Designing a nanobody against ribonuclease H

The target is a ribonuclease H from Fusobacteriales, an enzyme that cleaves the RNA strand of RNA-DNA hybrids. The site spans strands that include the charged stretch KEKE, neighbouring loops and a helix near the C-terminus. Structures and outcomes here all come from computer prediction, with nothing measured at the bench.

Target sequence: MEEILIYTDGACANNQSKNNRGGYGAILIYKGKEKEIYGGYRNTTNNRMELKAVIEALKSLKRKDIPVKIFSDSAYVVNGITIWINGWIAKGSAKKNPDLWLELYNLKKSFKNISFHKVKGHNGDEYNEIADKLAVKGSDMYDLEEDVEDKNARF

Starting nanobody: QVQLQESGGGLVQAGGSLRLTCALSERTSNGLPMGWFRQPPGKEREFVASLRWVVGIAHYTDSVKGRFTISRDNAENTLYLQMNSLKTEDTAVYYCAARVSDEDDLFKNIIYWGQGTQVTVSS

This is the structural model for those sequences.
């Protein structure tokens, strides 16, 4: 069965600084066809941009019935959605980034068959390199909107 | 609808240089590869070079590595192929191609081709 492959990455220069810039990037592949997605935010973090990359890629898909594989080099994203998420649901929220975790969880549930995979950096994977460069491009865009976190989001 | 217009072909002596230009008729929200293909006399069209517009990653067929350089000008919406150290084997019709994703169908790619420009390399 043909499947949708999605490579995602986030970038945030000066991750600990106010007024920083971050970006997200994704490349989606299906039956030899491709789509690139990128965007950017002010006042964000690496982990928020890693989450945002997955969220925006999944939001771009009209079809929910085709198997989807997400590839991310972020242990935070992969462990969060595969291991930690059930504990967060039981407690009512994730401790950090509850708004994005709620959004990602709801998106994940809408797909019939979706899985998340850790990729190793520096493995020569061209798609991972493309996603990284898209994230950097997103962070360099003009007139970035502010990343406004809803710290009160609950499952 | 995207139209591609190649220019810059012609007759050149071996060892010489040419710069091919591919102008796009309209902007595309396009990070997908654009590239150059060529059709030598009596042969099938073959890949020469590609460039992912947004991220700038380029690929070349082995026979042109080190001699040809693909590049772009975002302001002019234009793709270039700089061809140096030309050989008689580089004689072909050169085609520009662009892959564009459909915004309403994320996985429907449409390929647009230019009409071609003749490059003839004489000894």
């Amino acid at each position: 069965m043909e499947e949708i492959l999605i490579y995602t990455d986030g970038a945030c220069a000066n991750n600990q600084s106010k007024n920083n810039r971050g970006g997200y990037g994704a490349i989606l592949i299906y039956k030899g066809k491709e789509k690139e997605i990128y965007g950017g935010y002010r006042n964000t973090t690496n982990n928020r941009m890693e989450l945002k990359a997955v969220i925006e890629a999944l939001k771009s898909l009209k079809r929910k019935d085709i198997p989807v594989k997400i590839f991310s080099d972020s242990a935070y994203v992969v462990n969060g959605i595969t291991i930690w998420i059930n504990g967060w649901i039981a407690k009512g929220s994730a401790k950090k980034n509850p708004d994005l975790w709620l959004e990602l969880y709801n998106l994940k549930k809408s797909f019939k068959n979706i899985s998340f995979h850790k990729v190793k950096g520096h493995n020569g994977d061209e798609y991972n390199e493309i996603a990284d460069k898209l994230a950097v491009k997103g962070s360099d865009m003009y007139d970035l909107e502010e990343d406004v976190e809803d710290k009160n989001a609950r499952f | 609808q995207v139209q591609l217009q190649e220019s810059g072909g012609g007759l050149v002596q071996a060892g010489g240089s040419l710069r091919l230009t591919c102008a796009l008729s309209e902007r595309t929200s396009n990070g997908l590869p654009m590239g150059w293909f060529r059709q030598p006399p009596g042969k099938e069209r073959e890949f020469v070079a590609s460039l992912r517009w947004v991220v700038g990653i380029a690929h070349y067929t082995d026979s042109v590595k080190g001699r040809f350089t693909i590049s772009r000008d975002n302001a002019e919406n234009t793709l270039y192929l700089q061809m140096n150290s030309l050989k008689t084997e580089d004689t072909a019709v050169y085609y520009c191609a662009a892959r564009v994703s459909d915004e309403d169908d994320l996985f429907k790619n449409i390929i647009y081709w230019g009409q071609g420009t003749q490059v003839t390399v004489s000894s």

Numbering is sequential along each chain, with no antibody scheme. Residues belong to the nanobody unless marked as the target's, and each mutant is compared with the template, the best design so far.

At the start, R52 in CDR2 forms salt bridges with target E34 and E36, while V54, V55 and I57 lie against the helix carrying target K133 and L134. CDR3 covers the strands and loops.

The first mutant is D102R+F107H. D102 grazes target K35, and F107 rests on target I4, Y30 and L61. Predicted affinity is far lower, and no reliable pose emerges. Histidine may be too polar for that hydrophobic patch, or arginine may repel the lysine.

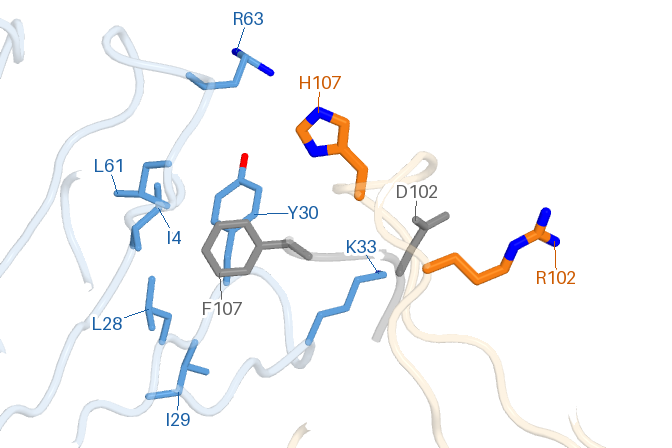
F107H and D102R, overlaid on the template pose near target I4, Y30, L61 and R63, with old side chains gray, new ones orange and target residues blue. These views use one predicted model apiece and draw its polar contacts as dashes; only those that persist from model to model count as bonds in the text.

In G31I+L106I+K108E, G31 brushes target E36, L106 lies against target K35 and L61, and K108 grazes target K33. This mutant ranks far better and becomes the template. I31 remains peripheral, I106 has no stable contact, and E108 forms a salt bridge with target K33. Turning repulsion into attraction is a plausible cause, though the three effects cannot be separated.

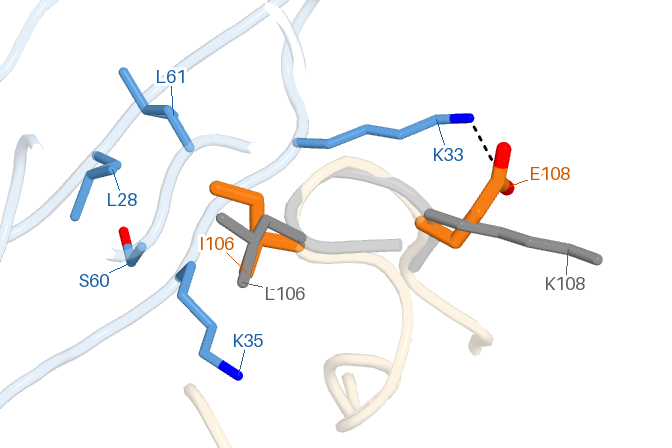
L106I and K108E near target K33, K35 and L61.

Next comes V55T+S101L+I106L. V55 sits on target K133 and L134, S101 skims target E34 and K35, and I106 has no regular partner. It underperforms badly in silico. The model cannot place it with confidence, so the cause is unclear.

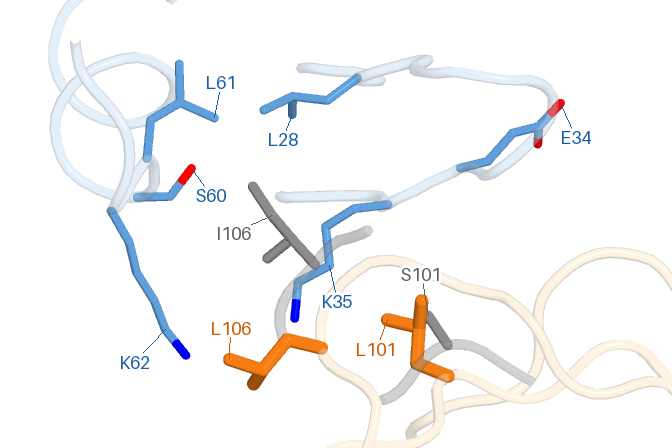
I106L and S101L, overlaid on the template pose near target E34, K35 and L61.

T28N+R99L+E108K changes T28, which has no lasting contact, R99, which grazes target G32, and E108, the partner of target K33. The mutant ranks much worse. None of the new residues holds a contact, and restoring lysine near target K33 probably contributes.

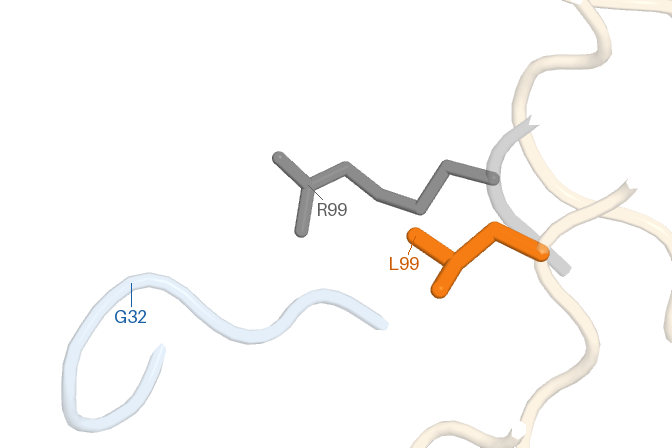
R99L beside target G32.

S101V alone replaces the serine that skims target E34 and K35. Predicted affinity is much lower. V101 finds no stable partner, I106 and F107 gain contacts, and the E108 salt bridge disappears, suggesting that the branched side chain rearranges CDR3 in this template.

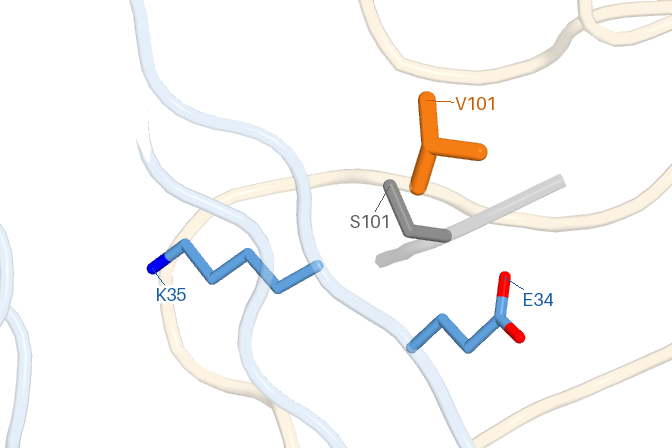
S101V beside target E34 and K35.

P33A alters a CDR1 proline with no consistent target contact. It outperforms the template in silico and is carried forward. Alanine makes no contact either, but neighbouring L32 now reaches target K35, perhaps because the backbone is freer.

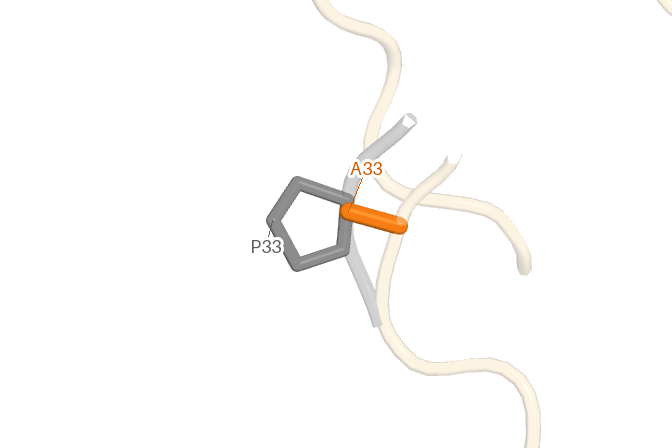
P33A, with no target residue close enough to draw.

N109W replaces an asparagine that lies against target K33 and hydrogen-bonds to the backbone of target E34. It ranks far worse. Tryptophan keeps both interactions, but L32 loses target E34, K35 and E36. The large ring may shift the nanobody enough to lift CDR1 away.

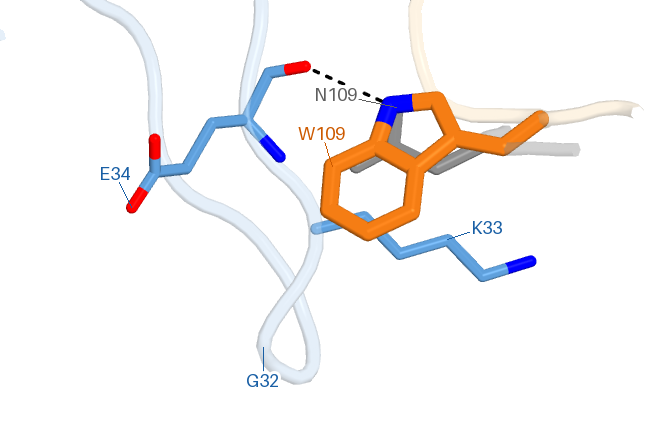
N109W beside target G32, K33 and E34.

N109F puts a smaller ring in place of that asparagine beside target K33 and E34. Predicted affinity is far lower. Phenylalanine touches target K33 but lacks the hydrogen bond, and L32 loses the same contacts. Since tryptophan keeps the bond and also ranks poorly, bulk is the likelier shared problem.

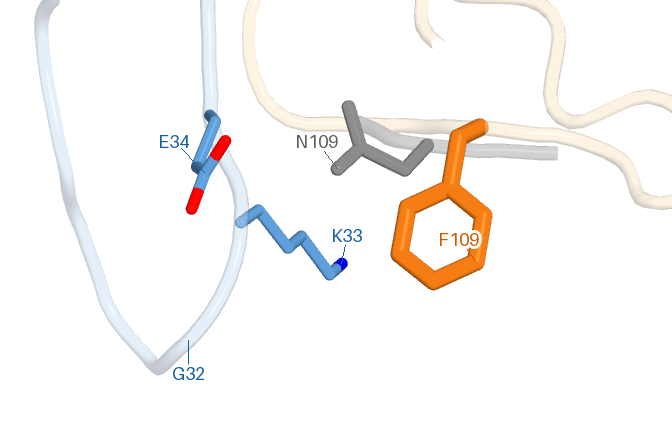
N109F beside target G32, K33 and E34.

In H59R+S101V, H59 hydrogen-bonds to target E126, and S101 by now bonds to the backbone of target E34. The pair ranks better and becomes the template. R59 forms a salt bridge with target E126, V101 rests on target K35, and D104 regains a backbone hydrogen bond to target K62. S101V ranked far worse earlier, so either arginine compensates or valine fits differently once P33A is present.

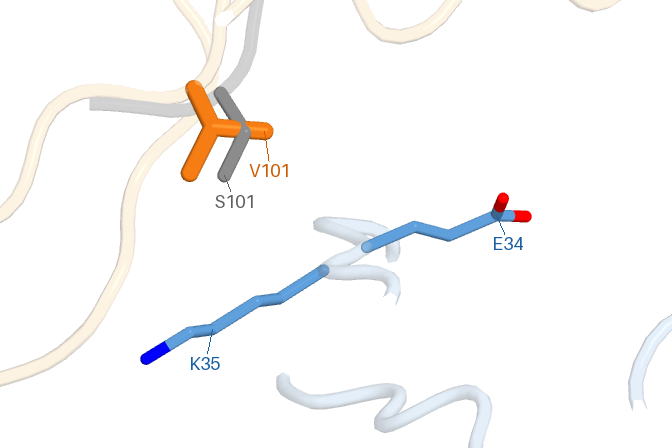
S101V near target E34 and K35.

L32D+D105V changes the leucine lying on target E34 and E36 and the aspartate paired with target R63. Computed affinity is much lower. D32 hardly reaches the glutamates, which likely repel it, and V105 touches target R63 but cannot form a salt bridge.

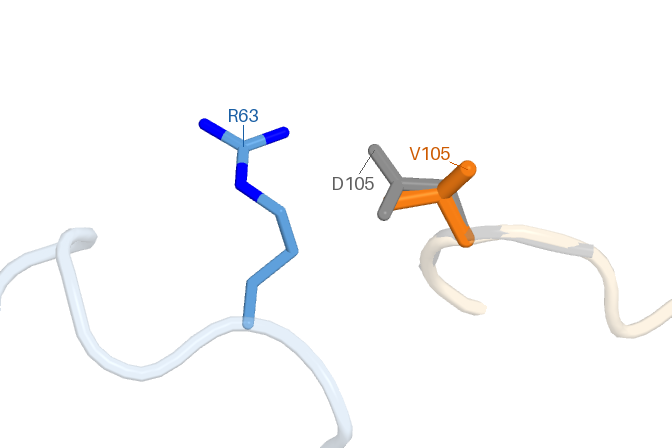
D105V beside target R63.

R52S+D104N+F107W alters R52, paired with target E34 and E36, D104, bonded through backbone to target K62, and F107, nestled among target L28, Y30, L61 and their neighbours. It ranks far worse, with no dependable pose. Serine cannot replace the salt bridges, and tryptophan may overfill the hydrophobic patch.

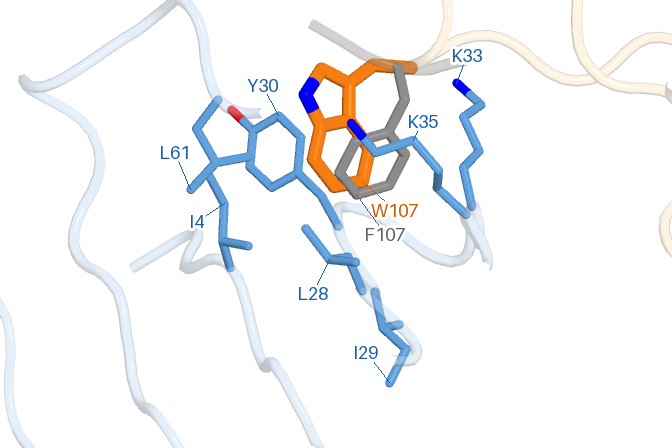
F107W among target I4, L28, Y30 and L61.

With L32I+E108S, the old residues are L32, on target E34 and E36, and E108, which now only grazes target K33. The mutant underperforms by a wide margin in silico. I32 keeps only target E34, S108 stays peripheral, and V101, D104 and D105 all lose interactions, suggesting that CDR3 shifts.

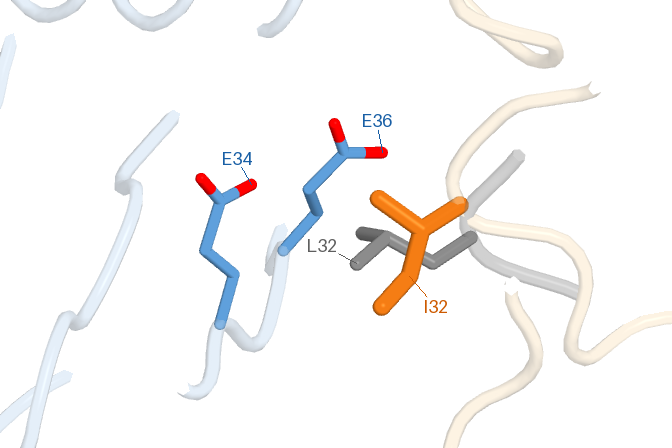
L32I beside target E34 and E36.

E108P changes only that glutamate at the edge of target K33. Predicted affinity is far lower. Proline also grazes the lysine, but D104 and D105 lose their hold on target K62 and R63. Position 108 may therefore help shape the loop, although the lost charge could matter too.

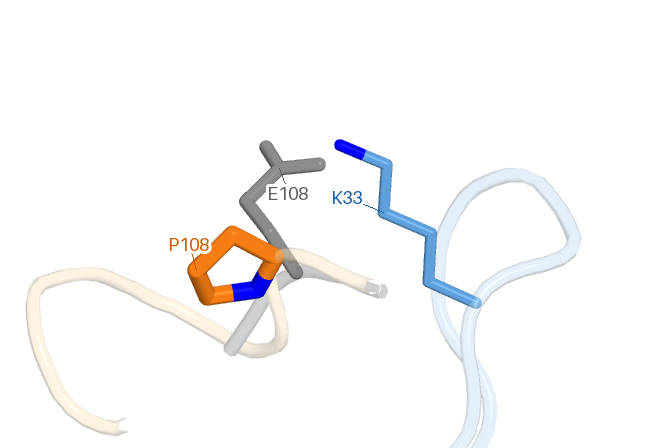
E108P beside target K33.

V55Y enlarges the valine on target K133 and L134. The mutant ranks worse. Tyrosine keeps those contacts, reaches target I130 and hydrogen-bonds to target E36, while R52 loses target I130. The ring may intrude on the arginine's space, offsetting its own gains.

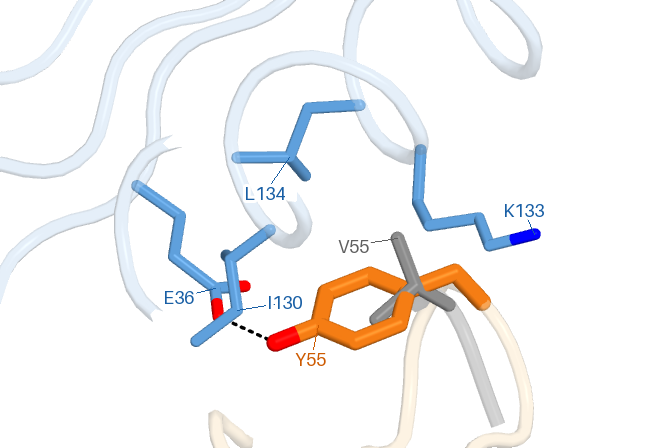
V55Y among target E36, I130, K133 and L134.

R59E+R99G+V101A replaces the partner of target E126, an arginine touching target G32 and E34, and the valine on target K35. Modelled affinity is much lower. The pose changes and none of the new residues keeps a contact. Charge repulsion at 59 and two shortened side chains could each contribute.

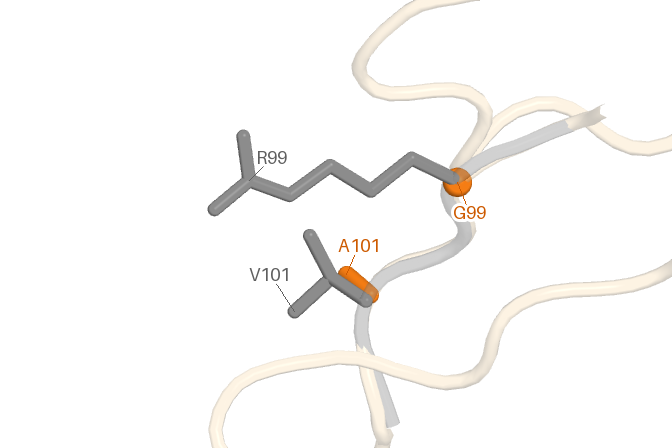
R99G and V101A, with the old binder overlaid on the new pose and no target residue close enough to draw.

I106Y replaces an isoleucine that now rests on target Y30. It underperforms in silico. Tyrosine lies against target K35, L61 and K62 and bonds to the K62 backbone. Meanwhile V101 loses its packing and E103 its salt bridge with target K35, and D104 loses its bond to target K62, so the ring appears to displace its neighbours.

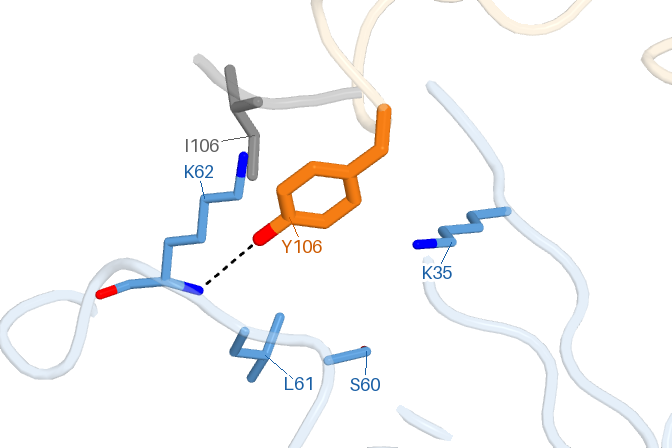
I106Y near target K35, L61 and K62, with the old binder overlaid on the new pose.

R52E+E108Q changes the arginine bridging target E34 and E36 and the glutamate grazing target K33. It ranks far worse and yields no trustworthy pose. Placing a glutamate against two others is the likeliest cause, though E108Q may add to it.

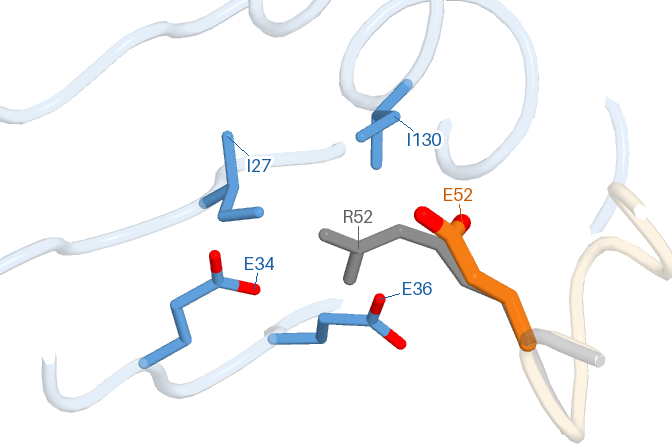
R52E, overlaid on the template pose near target I27, E34, E36 and I130.

The best design overall carries G31I+P33A+H59R+S101V+L106I+K108E. It ranks far better than the start, and its interface is predicted with confidence.

Final nanobody: QVQLQESGGGLVQAGGSLRLTCALSERTSNILAMGWFRQPPGKEREFVASLRWVVGIARYTDSVKGRFTISRDNAENTLYLQMNSLKTEDTAVYYCAARVVDEDDIFENIIYWGQGTQVTVSS

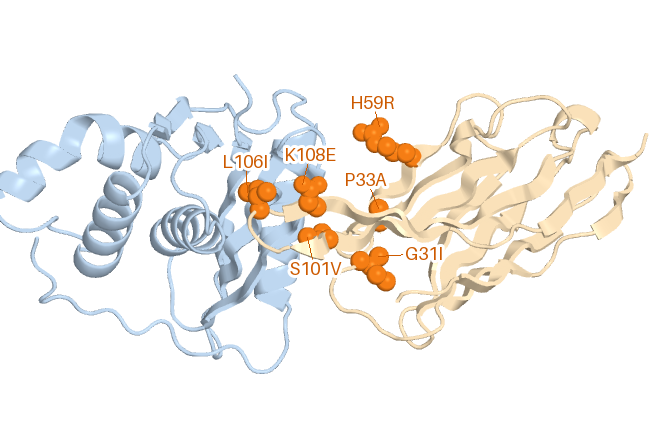
The final complex, with the target pale blue, the nanobody pale orange and side chains that differ from the start as orange spheres.

Taken together, the predictions favor a binder that matches this site's charges: arginine at 52 for target E34 and E36, arginine at 59 for target E126, and acidic residues at 103, 105 and 108 near target K35, R63 and K33. Hydrophobic contact comes from F107 on target L28, Y30 and L61, from V54 and V55 against the helix, and from L32 across the strand glutamates. Many of these preferences rest on combined substitutions or on contacts alone, so their individual weights are uncertain.

Single substitutions give firmer guidance. The predictions favor alanine over proline at 33, a compact asparagine at 109 and aliphatic side chains at 55 and 106, while the value of valine at 101 seems to depend on the rest of the design. They argue against facing like charges, proline at 108, and aromatic rings at 55, 106 or 109, where new contacts come at the expense of existing ones.